Biochemist: The target is a bacterial tRNA-binding protein: MNEIGFLSTKLSLTSLAWINFFFYFCVMTQDASLISWDDFKKIEIRKGTIVKAEPFPEARQPAYKIWVDFGAEKGVLKTSAQVTRHYLPEHLPGKAVMGVTNFPKKQIGPLMSEFLLVGFEDESKAIILATCDPQVPDGAILK
The starting antibody Fv is: VH: QVQLVQSGAEVKKPGSSVKVSCKASGGFSGYLGIHWVRQAPGQGLEWIGRIDPADGETNYNQKFKGRATITADKSTSTAYMELSSLRSEDTAVYYCARYGDDDDTYEDYWGQGTLVTVSS VL: QIQLTQSPSSLSASVGDRVTITCSASSSVYSFYWYQQKPGKAPKAWIYYASNLASGVPSRFSGSGSGTDYTLTISSLQPEDFATYYCQQYSNYLITFGGGTKVEIK

Computed backbone of the complex, before any changes:
């Protein structure tokens, strides 16, 4: 609901500059940052559980190889993730995580990356994994 | 956008030291390594070393161990490479670089280069 | 330290020629890259992880190889491809460059 561009319907027709300003503002807001519900639904985000993590020395940036169980439909998928600043590989198995599971696969050296493990940057731009309540079943789609 | 801006050209005498700076205009955030590479006139590329600016970890080409010192200052987003006991063979253009990230479409970022001339 | 032997050191070729540059490592490497450098400019990433073209690199370029032997190929040389090409390896935080291959117009 974009009401900002139309603050008053009583603006005279001679006030075209004001009407154009409000219209432009609404269009810029819609074009610049806003998405539709259909846009959101294009991104398939699933809950998974990390089952394995290993060093990834072939990656040019510090990273781990990470395997996540996304439930029976998707199974276990693997990825590369630059999560080496806050996590040790031996502490990752068992964590509840979220992944984007409908990107095209990407070859990174000897690893075929099959999903995007999502997270957040901290103040130093190091990655902290996104997590959810562990009772969410593996493979559940984020709504 | 990210740019790496290096200090200006220097002329040095043998036996002295040089310290080249490399400022990341968009900051060090997200950098996992700043690398130093040199190129003598008419010659190929030679890797000197790297630093992880977050924790100060370094790795050096064995050829330069003991002479090269790479540091970073997070507060100014500036990396430094100091080369001591200079010889005429150290005359080169010195580059700093940040390599592209596997997770996006980043290209590598290279500084403009710093000519260091060592002459008597 | 891993050494890279790049061959040839220089070549002359005509526009439209197929050009092949090789790079051999003294031992297996973790990952492998190619750089293009034009005179007076910093090197530019050209091929990463042996075969992935960097952004903006024309499809006439390709890379292949694994273990110790790597190849860069230009299927139909163009005037803008005249440059020096360097191979580069990464293993355990350590980097080595090859000696370079200067590609010149005949």
């Amino acid at each position: 609901m974009n009401e900002i561009g139309f603050l008053s319907t009583k603006l005279s027709l001679t006030s075209l500059a004001w009407i154009n300003f409000f219209f432009y503002f609404c269009v810029m807001t819609q074009d610049a940052s806003l998405i539709s519900w259909d846009d959101f639904k294009k991104i398939e985000i699933r809950k998974g559980t990390i089952v394995k993590a290993e060093p990834f020395p072939e990656a040019r940036q510090p990273a781990y190889k990470i395997w996540v169980d996304f439930g029976a439909e998707k199974g276990v998928l693997k990825t590369s993730a630059q999560v080496t600043r806050h996590y040790l590989p031996e502490h990752l198995p068992g964590k509840a995580v979220m992944g984007v599971t409908n990107f095209p696969k990407k070859q990174i050296g000897p690893l075929m990356s099959e999903f995007l493990l999502v997270g957040f940057e901290d103040e130093s731009k190091a990655i902290i994994l996104a997590t959810c309540d562990p009772q969410v079943p593996d493979g559940a789609i984020l709504k | 956008q990210v740019q790496l801006v290096q200090s200006g050209a220097e002329v040095k005498k043998p036996g002295s030291s040089v310290k080249v700076s490399c400022k990341a205009s968009g900051g060090f955030s997200g950098y996992l390594g700043i690398h130093w590479v040199r190129q003598a006139p008419g010659q190929g590329l030679e890797w000197i070393g790297r630093i992880d600016p977050a924790d100060g970890e370094t790795n050096y080409n064995q050829k330069f161990k003991g002479r090269a010192t790479i540091t970073a200052d997070k507060s100014t987003s500036t990396a430094y490479m100091e080369l001591s006991s200079l010889r005429s063979e150290d005359t080169a253009v010195y580059y700093c670089a940040r390599y592209g990230d596997d997770d996006d479409t980043y290209e590598d970022y290279w500084g403009q280069g710093t000519l260091v001339t060592v002459s008597s | 330290q891993i050494q890279l032997t790049q061959s040839p050191s220089s070549l002359s070729a005509s526009v439209g020629d197929r050009v092949t540059i090789t790079c051999s490592a003294s031992s297996s490497v973790y990952s492998f890259y190619w750089y293009q450098q034009k005179p007076g400019k910093a090197p530019k990433a050209w091929i990463y992880y042996a075969s992935n073209l960097a952004s903006g690199v024309p499809s006439r370029f390709s890379g292949s190889g694994s273990g110790t032997d790597y190849t860069l190929t230009i299927s139909s040389l163009q005037p803008e491809d005249f440059a020096t090409y360097y191979c580069q390896q990464y293993s355990n935080y350590l980097i080595t460059f090859g000696g370079g291959t200067k590609v010149e117009i005949k």

Structural biologist: Every structure and outcome here reflects a model's prediction of the interface, not a laboratory measurement.

Biochemist: Numbering each chain sequentially, is binding gained or reduced with heavy-chain Phe28Tyr?

Structural biologist: Phe28, in CDR-H1, has no consistent target contact. Predicted binding is reduced. The variant cannot be placed reliably, and the contacts don't explain why an added hydroxyl matters.

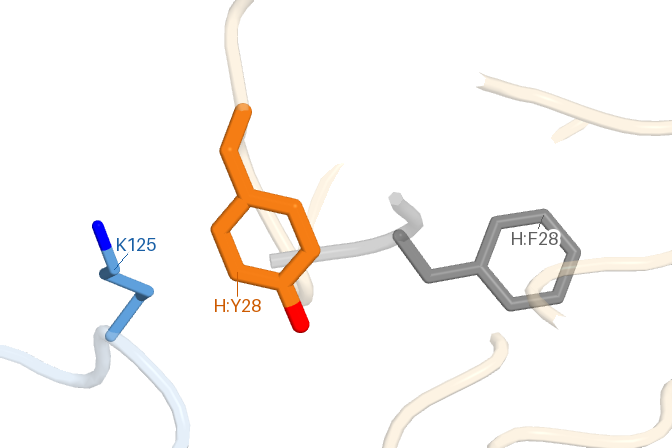
Heavy-chain Phe28Tyr is overlaid on the earlier pose near target Lys125, with the old side chain gray, the new orange and target residues blue. Dashes in these pictures mark polar contacts in a single prediction; the description keeps to bonds found in a majority of the models.

Biochemist: How does heavy-chain Leu32Arg change binding?

Structural biologist: Leu32, in CDR-H1, rests against target Gln61. The mutation erodes predicted binding, leaving no dependable pose. Perhaps the loop, as it stands, cannot accommodate a long, charged side chain.

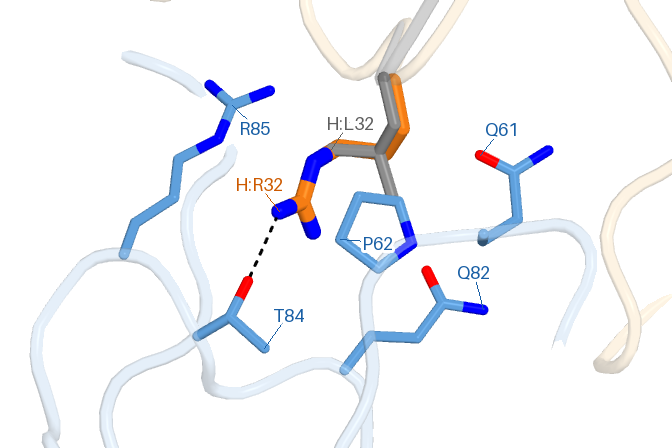
Heavy-chain Leu32Arg is shown with target Gln61, Pro62 and Arg85.

Biochemist: Is light-chain Tyr33Pro better, worse or the same?

Structural biologist: Tyr33, in CDR-L1, lies against target Arg60. The prediction is worse, with no clear docking. Proline removes the aromatic ring and may distort the backbone.

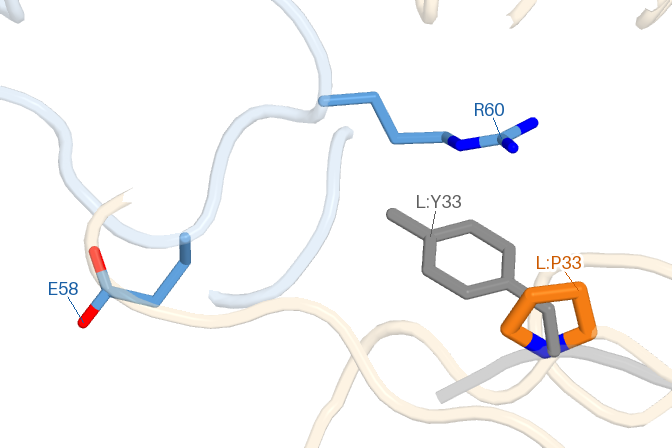
Light-chain Tyr33Pro appears with target Glu58 and Arg60.

Biochemist: Is binding gained or reduced with heavy-chain Phe28Tyr/Gly30Ser/Gly33Phe plus light-chain Leu94Lys?

Structural biologist: In CDR-H1, Gly30 grazes target Ser124 and Lys125, and Gly33 grazes target Gln61. Neither Phe28 nor CDR-L3's Leu94 makes a lasting contact. Predicted binding is gained, and this becomes the reference, the design that later variants build on.

Phe33 covers target Arg60, Gln61 and Pro62, and the Ser30 backbone hydrogen-bonds to target Arg85, while Tyr28 and Lys94 stay unengaged. Filling the space beside a glycine plausibly helps, but no mutation can be credited alone.

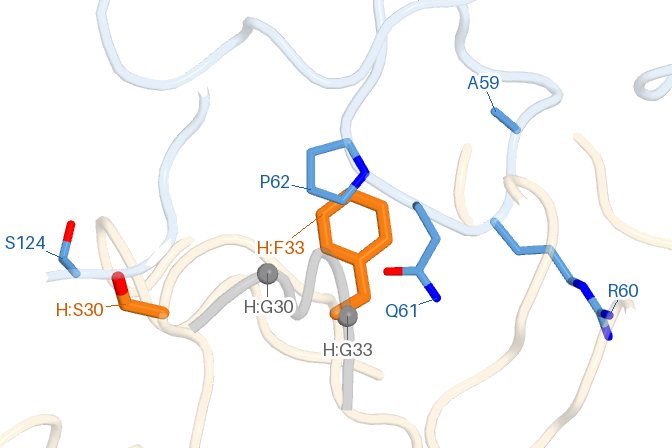
Heavy-chain Gly30Ser/Gly33Phe is shown near target Arg60, Gln61 and Pro62, with the old binder overlaid on the new pose.

Biochemist: What does light-chain Tyr49His do to binding?

Structural biologist: Tyr49, in CDR-L2, lies along target Gln107, Ile108 and Gly109. Predicted binding stays about as it is, so the reference keeps tyrosine. Histidine still touches Ile108 and hydrogen-bonds to the Gly109 backbone, possibly compensating for its smaller ring.

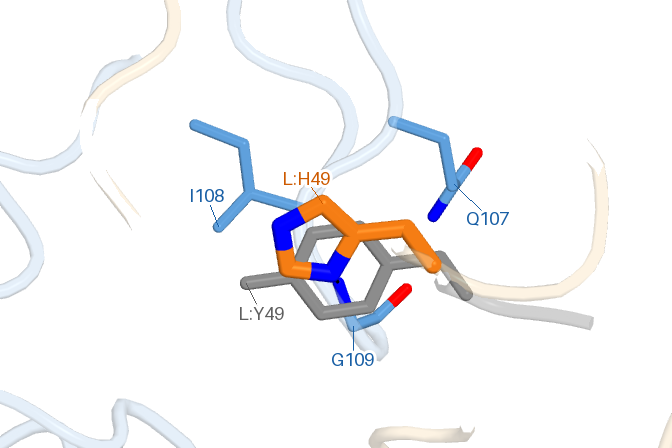
Light-chain Tyr49His appears with target Gln107, Ile108 and Gly109.

Biochemist: How does heavy-chain Asp102Leu with light-chain Tyr30Lys/Tyr49Lys/Ser91Trp compare with the reference?

Structural biologist: Asp102, in CDR-H3, hydrogen-bonds to target Gln82. CDR-L1's Tyr30 contacts target Glu58 and Pro110, Tyr49 covers target Gln107 through Gly109, and CDR-L3's Ser91 brushes target Pro57. The prediction is far worse, without a credible pose. Losing a hydrogen bond and two aromatic surfaces together may be too much.

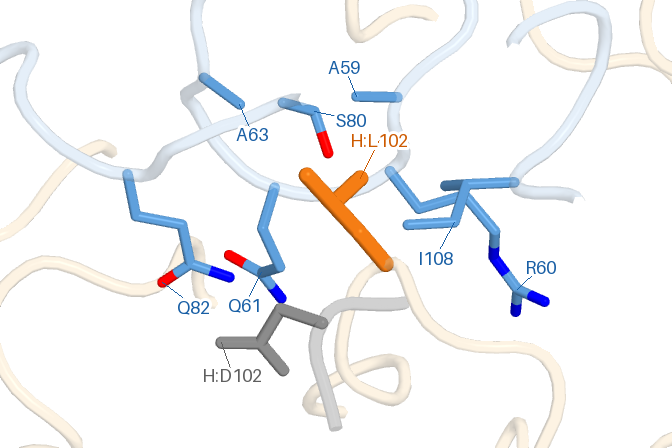
Heavy-chain Asp102Leu is shown with target Arg60, Gln82 and Ile108.

Biochemist: Is binding gained or reduced with heavy-chain Ala54Tyr?

Structural biologist: Ala54, in CDR-H2, touches target Arg85. Binding is predicted to gain, and Tyr54 joins the reference. It meets the same arginine, probably offering a broader face to the flat, charged guanidinium group.

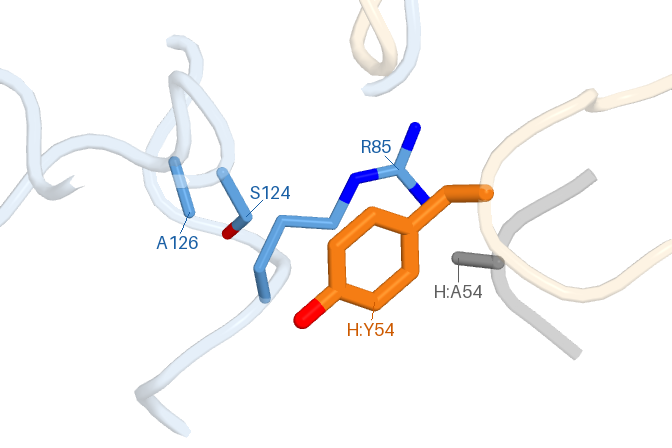
Heavy-chain Ala54Tyr appears with target Arg85, Ser124 and Ala126.

Biochemist: Explain briefly how heavy-chain Asp52Phe with light-chain Ser31Thr changes binding.

Structural biologist: Asp52, in CDR-H2, forms a salt bridge with target Arg85, and Ser31, in CDR-L1, hydrogen-bonds to the target's Glu58 backbone. The pair severely erodes predicted binding, and no reliable pose emerges. I suspect the lost charge pairing, though threonine's extra methyl could contribute.

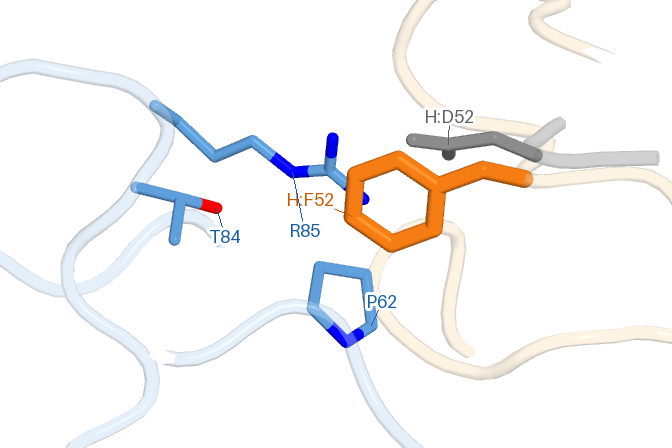
Heavy-chain Asp52Phe is overlaid on the earlier pose near target Pro62, Thr84 and Arg85.

Biochemist: Is heavy-chain Tyr54Thr with light-chain Ser31Asn better, worse or the same?

Structural biologist: Tyr54 leans on target Arg85, and Ser31 bonds to the target's Glu58 backbone. The prediction is far worse, with the docking uncertain. Threonine lacks the ring and asparagine may be too long for serine's bond; either could be responsible.

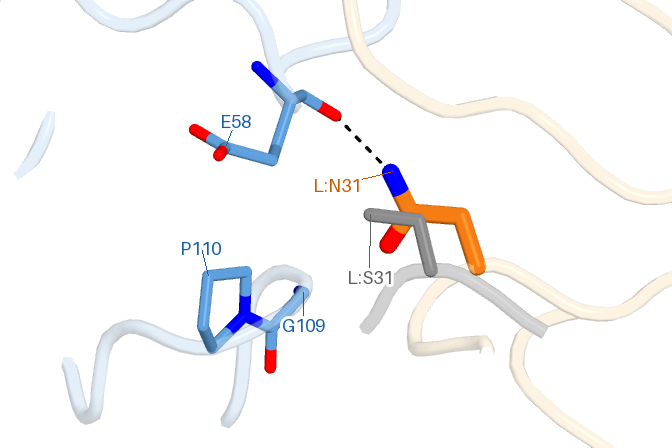
Light-chain Ser31Asn is shown with target Glu58, Gly109 and Pro110.

Biochemist: Does light-chain Tyr90Phe gain or lose binding?

Structural biologist: Tyr90, in CDR-L3, sits against target Glu58, Ala59 and Arg60. Predicted binding is reduced, and the pose becomes unreliable. Only the hydroxyl is removed, which suggests it has a polar role.

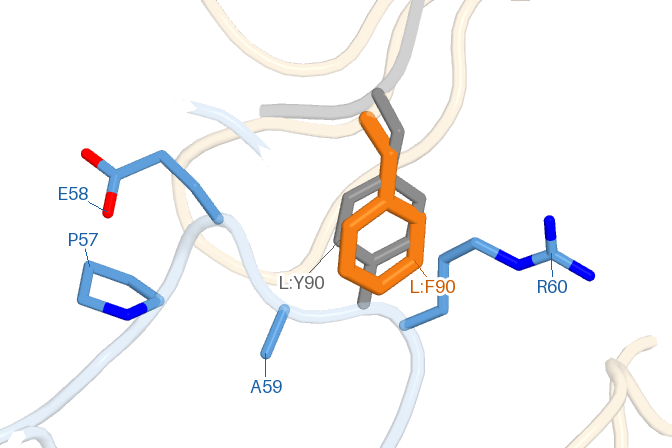
Light-chain Tyr90Phe appears with target Pro57 through Arg60.

Biochemist: How does heavy-chain Tyr54Gln with light-chain Tyr33His affect binding?

Structural biologist: Tyr54 contacts target Arg85, while Tyr33 both touches and hydrogen-bonds to target Arg60. Modelled binding erodes sharply, with no trustworthy placement. Both arginines may prefer a large aromatic neighbor, although the two effects aren't separated.

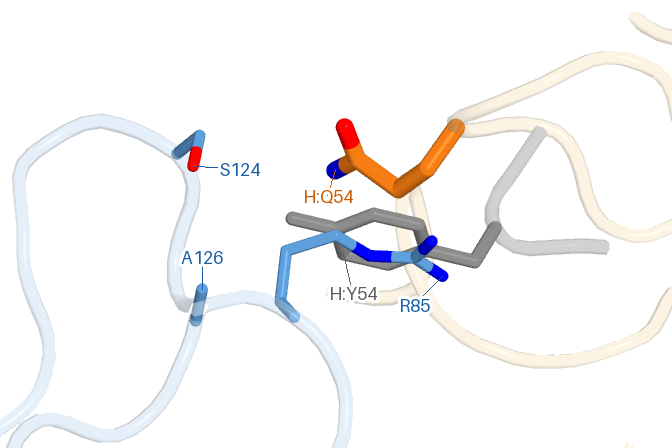
Heavy-chain Tyr54Gln is shown with target Arg85, Ser124 and Ala126.

Biochemist: Is heavy-chain Asp103Trp better than the reference, worse or the same?

Structural biologist: Asp103, in CDR-H3, only skims target Lys106. The prediction is better, and Trp103 is carried forward. It nestles among target Phe103, Lys106 and Ser113 through Leu116, and its backbone hydrogen-bonds to Lys106. The indole probably buries a largely hydrophobic patch that aspartate cannot use.

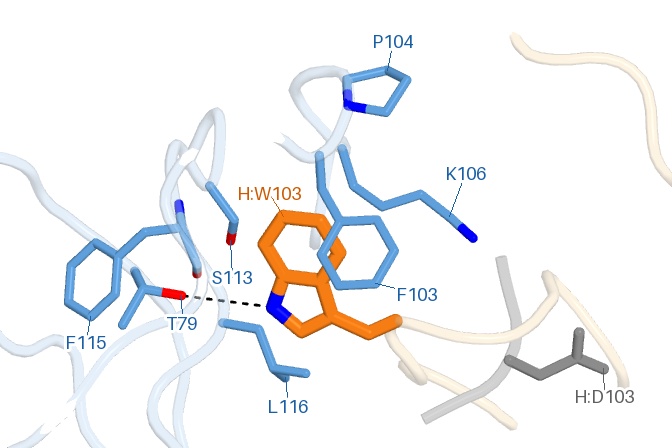
Heavy-chain Asp103Trp is shown near target Phe103, Lys106, Phe115 and Leu116, with the old binder overlaid on the new pose.

Biochemist: Is binding gained or reduced with heavy-chain Trp103Tyr plus light-chain Tyr90Phe?

Structural biologist: Trp103 fills that patch. Tyr90 lies along target Glu58 through Arg60 and, in this reference, hydrogen-bonds to the Ala59 backbone. Predicted binding is reduced. Tyr103 keeps its backbone bond but loses the packing, whereas Phe90 keeps its packing but loses the bond. Both losses may count.

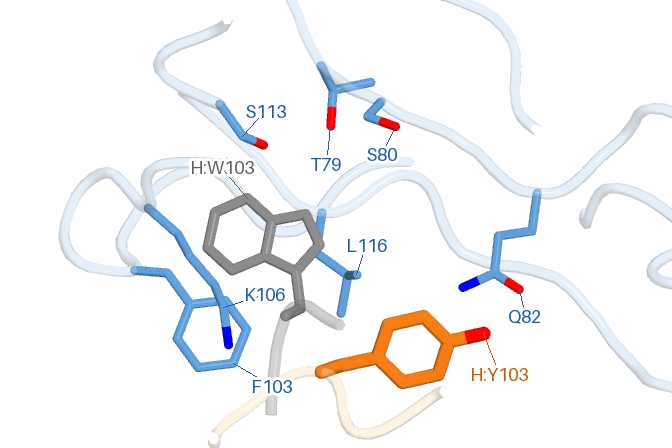
Heavy-chain Trp103Tyr appears with target Phe103, Lys106 and Leu116.

Biochemist: What does heavy-chain Leu32Asn/Tyr99Glu/Gly100Tyr/Asp101Tyr do to binding?

Structural biologist: Leu32 touches target Gln61. The others, in CDR-H3, meet target Arg60: Tyr99 packs against it, Gly100 grazes it, and Asp101 makes a salt bridge and bonds to its backbone. The combination erodes predicted binding.

Glu99 now supplies a salt bridge to Arg60, Tyr101 rests on Gln61 instead, and Asn32 and Tyr100 hardly reach Gln61. The relocated charge may not replace the original arrangement.

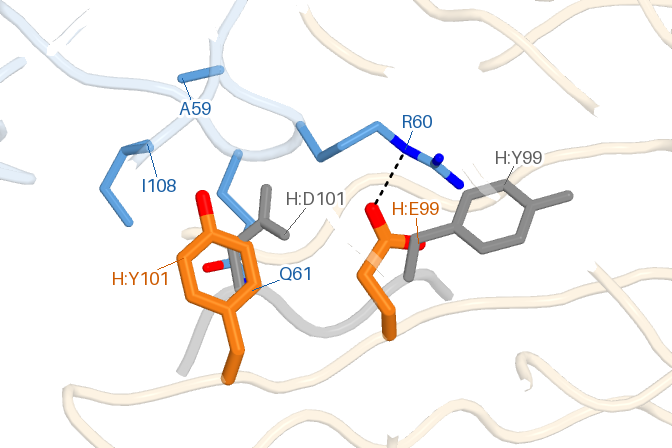
Heavy-chain Tyr99Glu/Asp101Tyr is shown near target Arg60 and Gln61, with the old binder overlaid on the new pose.

Biochemist: Is heavy-chain Leu32Arg/Tyr106Asn better, worse or the same?

Structural biologist: Leu32 contacts target Gln61. Tyr106, in CDR-H3, lies against target Lys106 and Gln107, bonding to the latter's backbone. The prediction is better, and both mutations enter the reference.

Arg32 keeps the Gln61 contact and adds a hydrogen bond, while Asn106 scarcely touches target Lys106. Since Leu32Arg alone is unfavorable in the starting design, its effect may depend on Asn106 or on the intervening mutations.

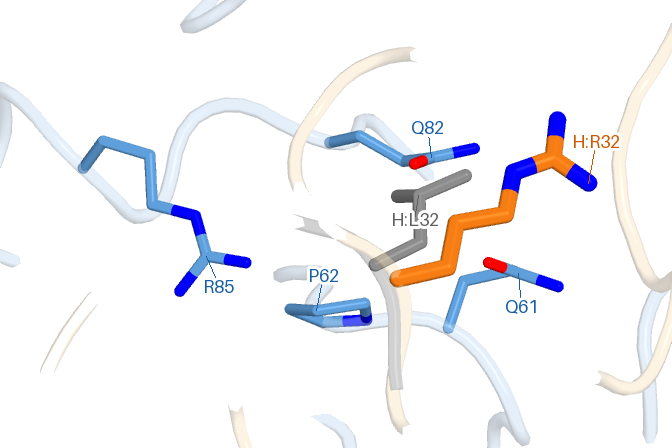
Heavy-chain Leu32Arg appears with target Gln61, Pro62, Gln82 and Arg85.

Biochemist: Is binding gained or reduced with light-chain Tyr30Ser/Tyr90Phe?

Structural biologist: Tyr30 touches target Pro110, and Tyr90 spans target Glu58 through Arg60. Predicted binding is reduced. Both replacements keep those partners, so the contacts don't explain it, though the result matches the other Tyr90Phe variants.

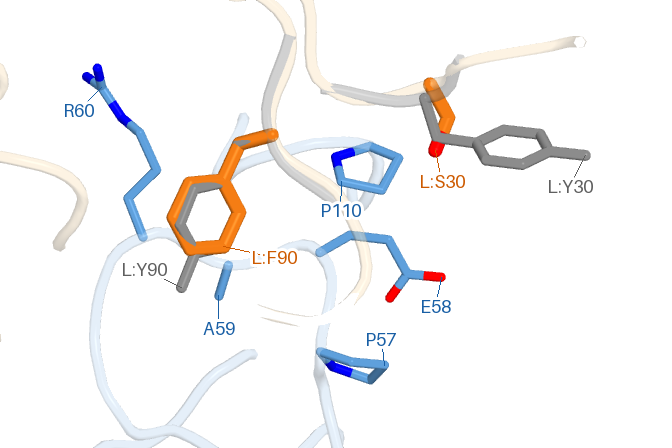
Light-chain Tyr30Ser/Tyr90Phe is shown with target Pro57 through Arg60 and Pro110.

Biochemist: Which design is best overall?

Structural biologist: The one with heavy-chain Phe28Tyr/Gly30Ser/Leu32Arg/Gly33Phe/Ala54Tyr/Asp103Trp/Tyr106Asn and light-chain Leu94Lys. It is predicted to bind far better than the start, with moderate confidence in its interface.
Its sequence is: VH: QVQLVQSGAEVKKPGSSVKVSCKASGGYSSYRFIHWVRQAPGQGLEWIGRIDPYDGETNYNQKFKGRATITADKSTSTAYMELSSLRSEDTAVYYCARYGDDWDTNEDYWGQGTLVTVSS VL: QIQLTQSPSSLSASVGDRVTITCSASSSVYSFYWYQQKPGKAPKAWIYYASNLASGVPSRFSGSGSGTDYTLTISSLQPEDFATYYCQQYSNYKITFGGGTKVEIK

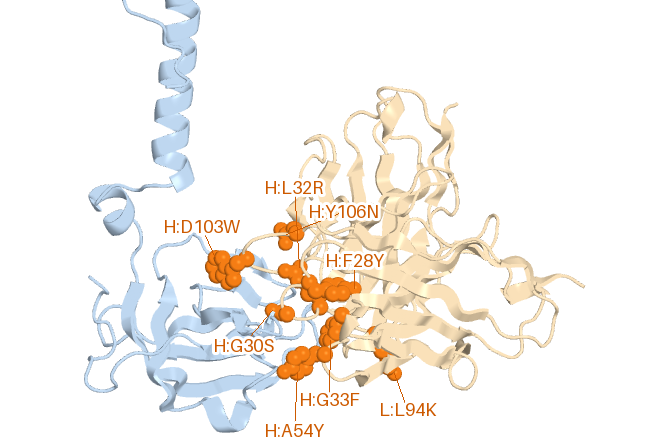
The final complex shows the target in pale blue and the binder in pale orange, with side chains that differ from the start as orange spheres.

Biochemist: What does this target want from a binder?

Structural biologist: The predictions favor surrounding two target arginines with aromatic rings and acids. Arg60 is held by heavy-chain Phe33, Tyr99, Asp101 and Asp108 and by light-chain Tyr33, Tyr35 and Tyr90. Arg85 pairs with heavy-chain Asp52 and lies against Tyr54.

They also favor tryptophan at heavy-chain 103, on the patch around target Phe103, Phe115 and Leu116, and a ring, tyrosine or histidine, at light-chain 49 against target Ile108. Heavy-chain Arg32 can hydrogen-bond to target Gln61, but is favored only in combination.

They argue against proline at light-chain 33 and against removing the hydroxyl of light-chain Tyr90. Replacing heavy-chain Asp52, Tyr54, Asp101 or Asp102, or enlarging light-chain Ser31, also looks risky, although that evidence comes from variants with several mutations at once.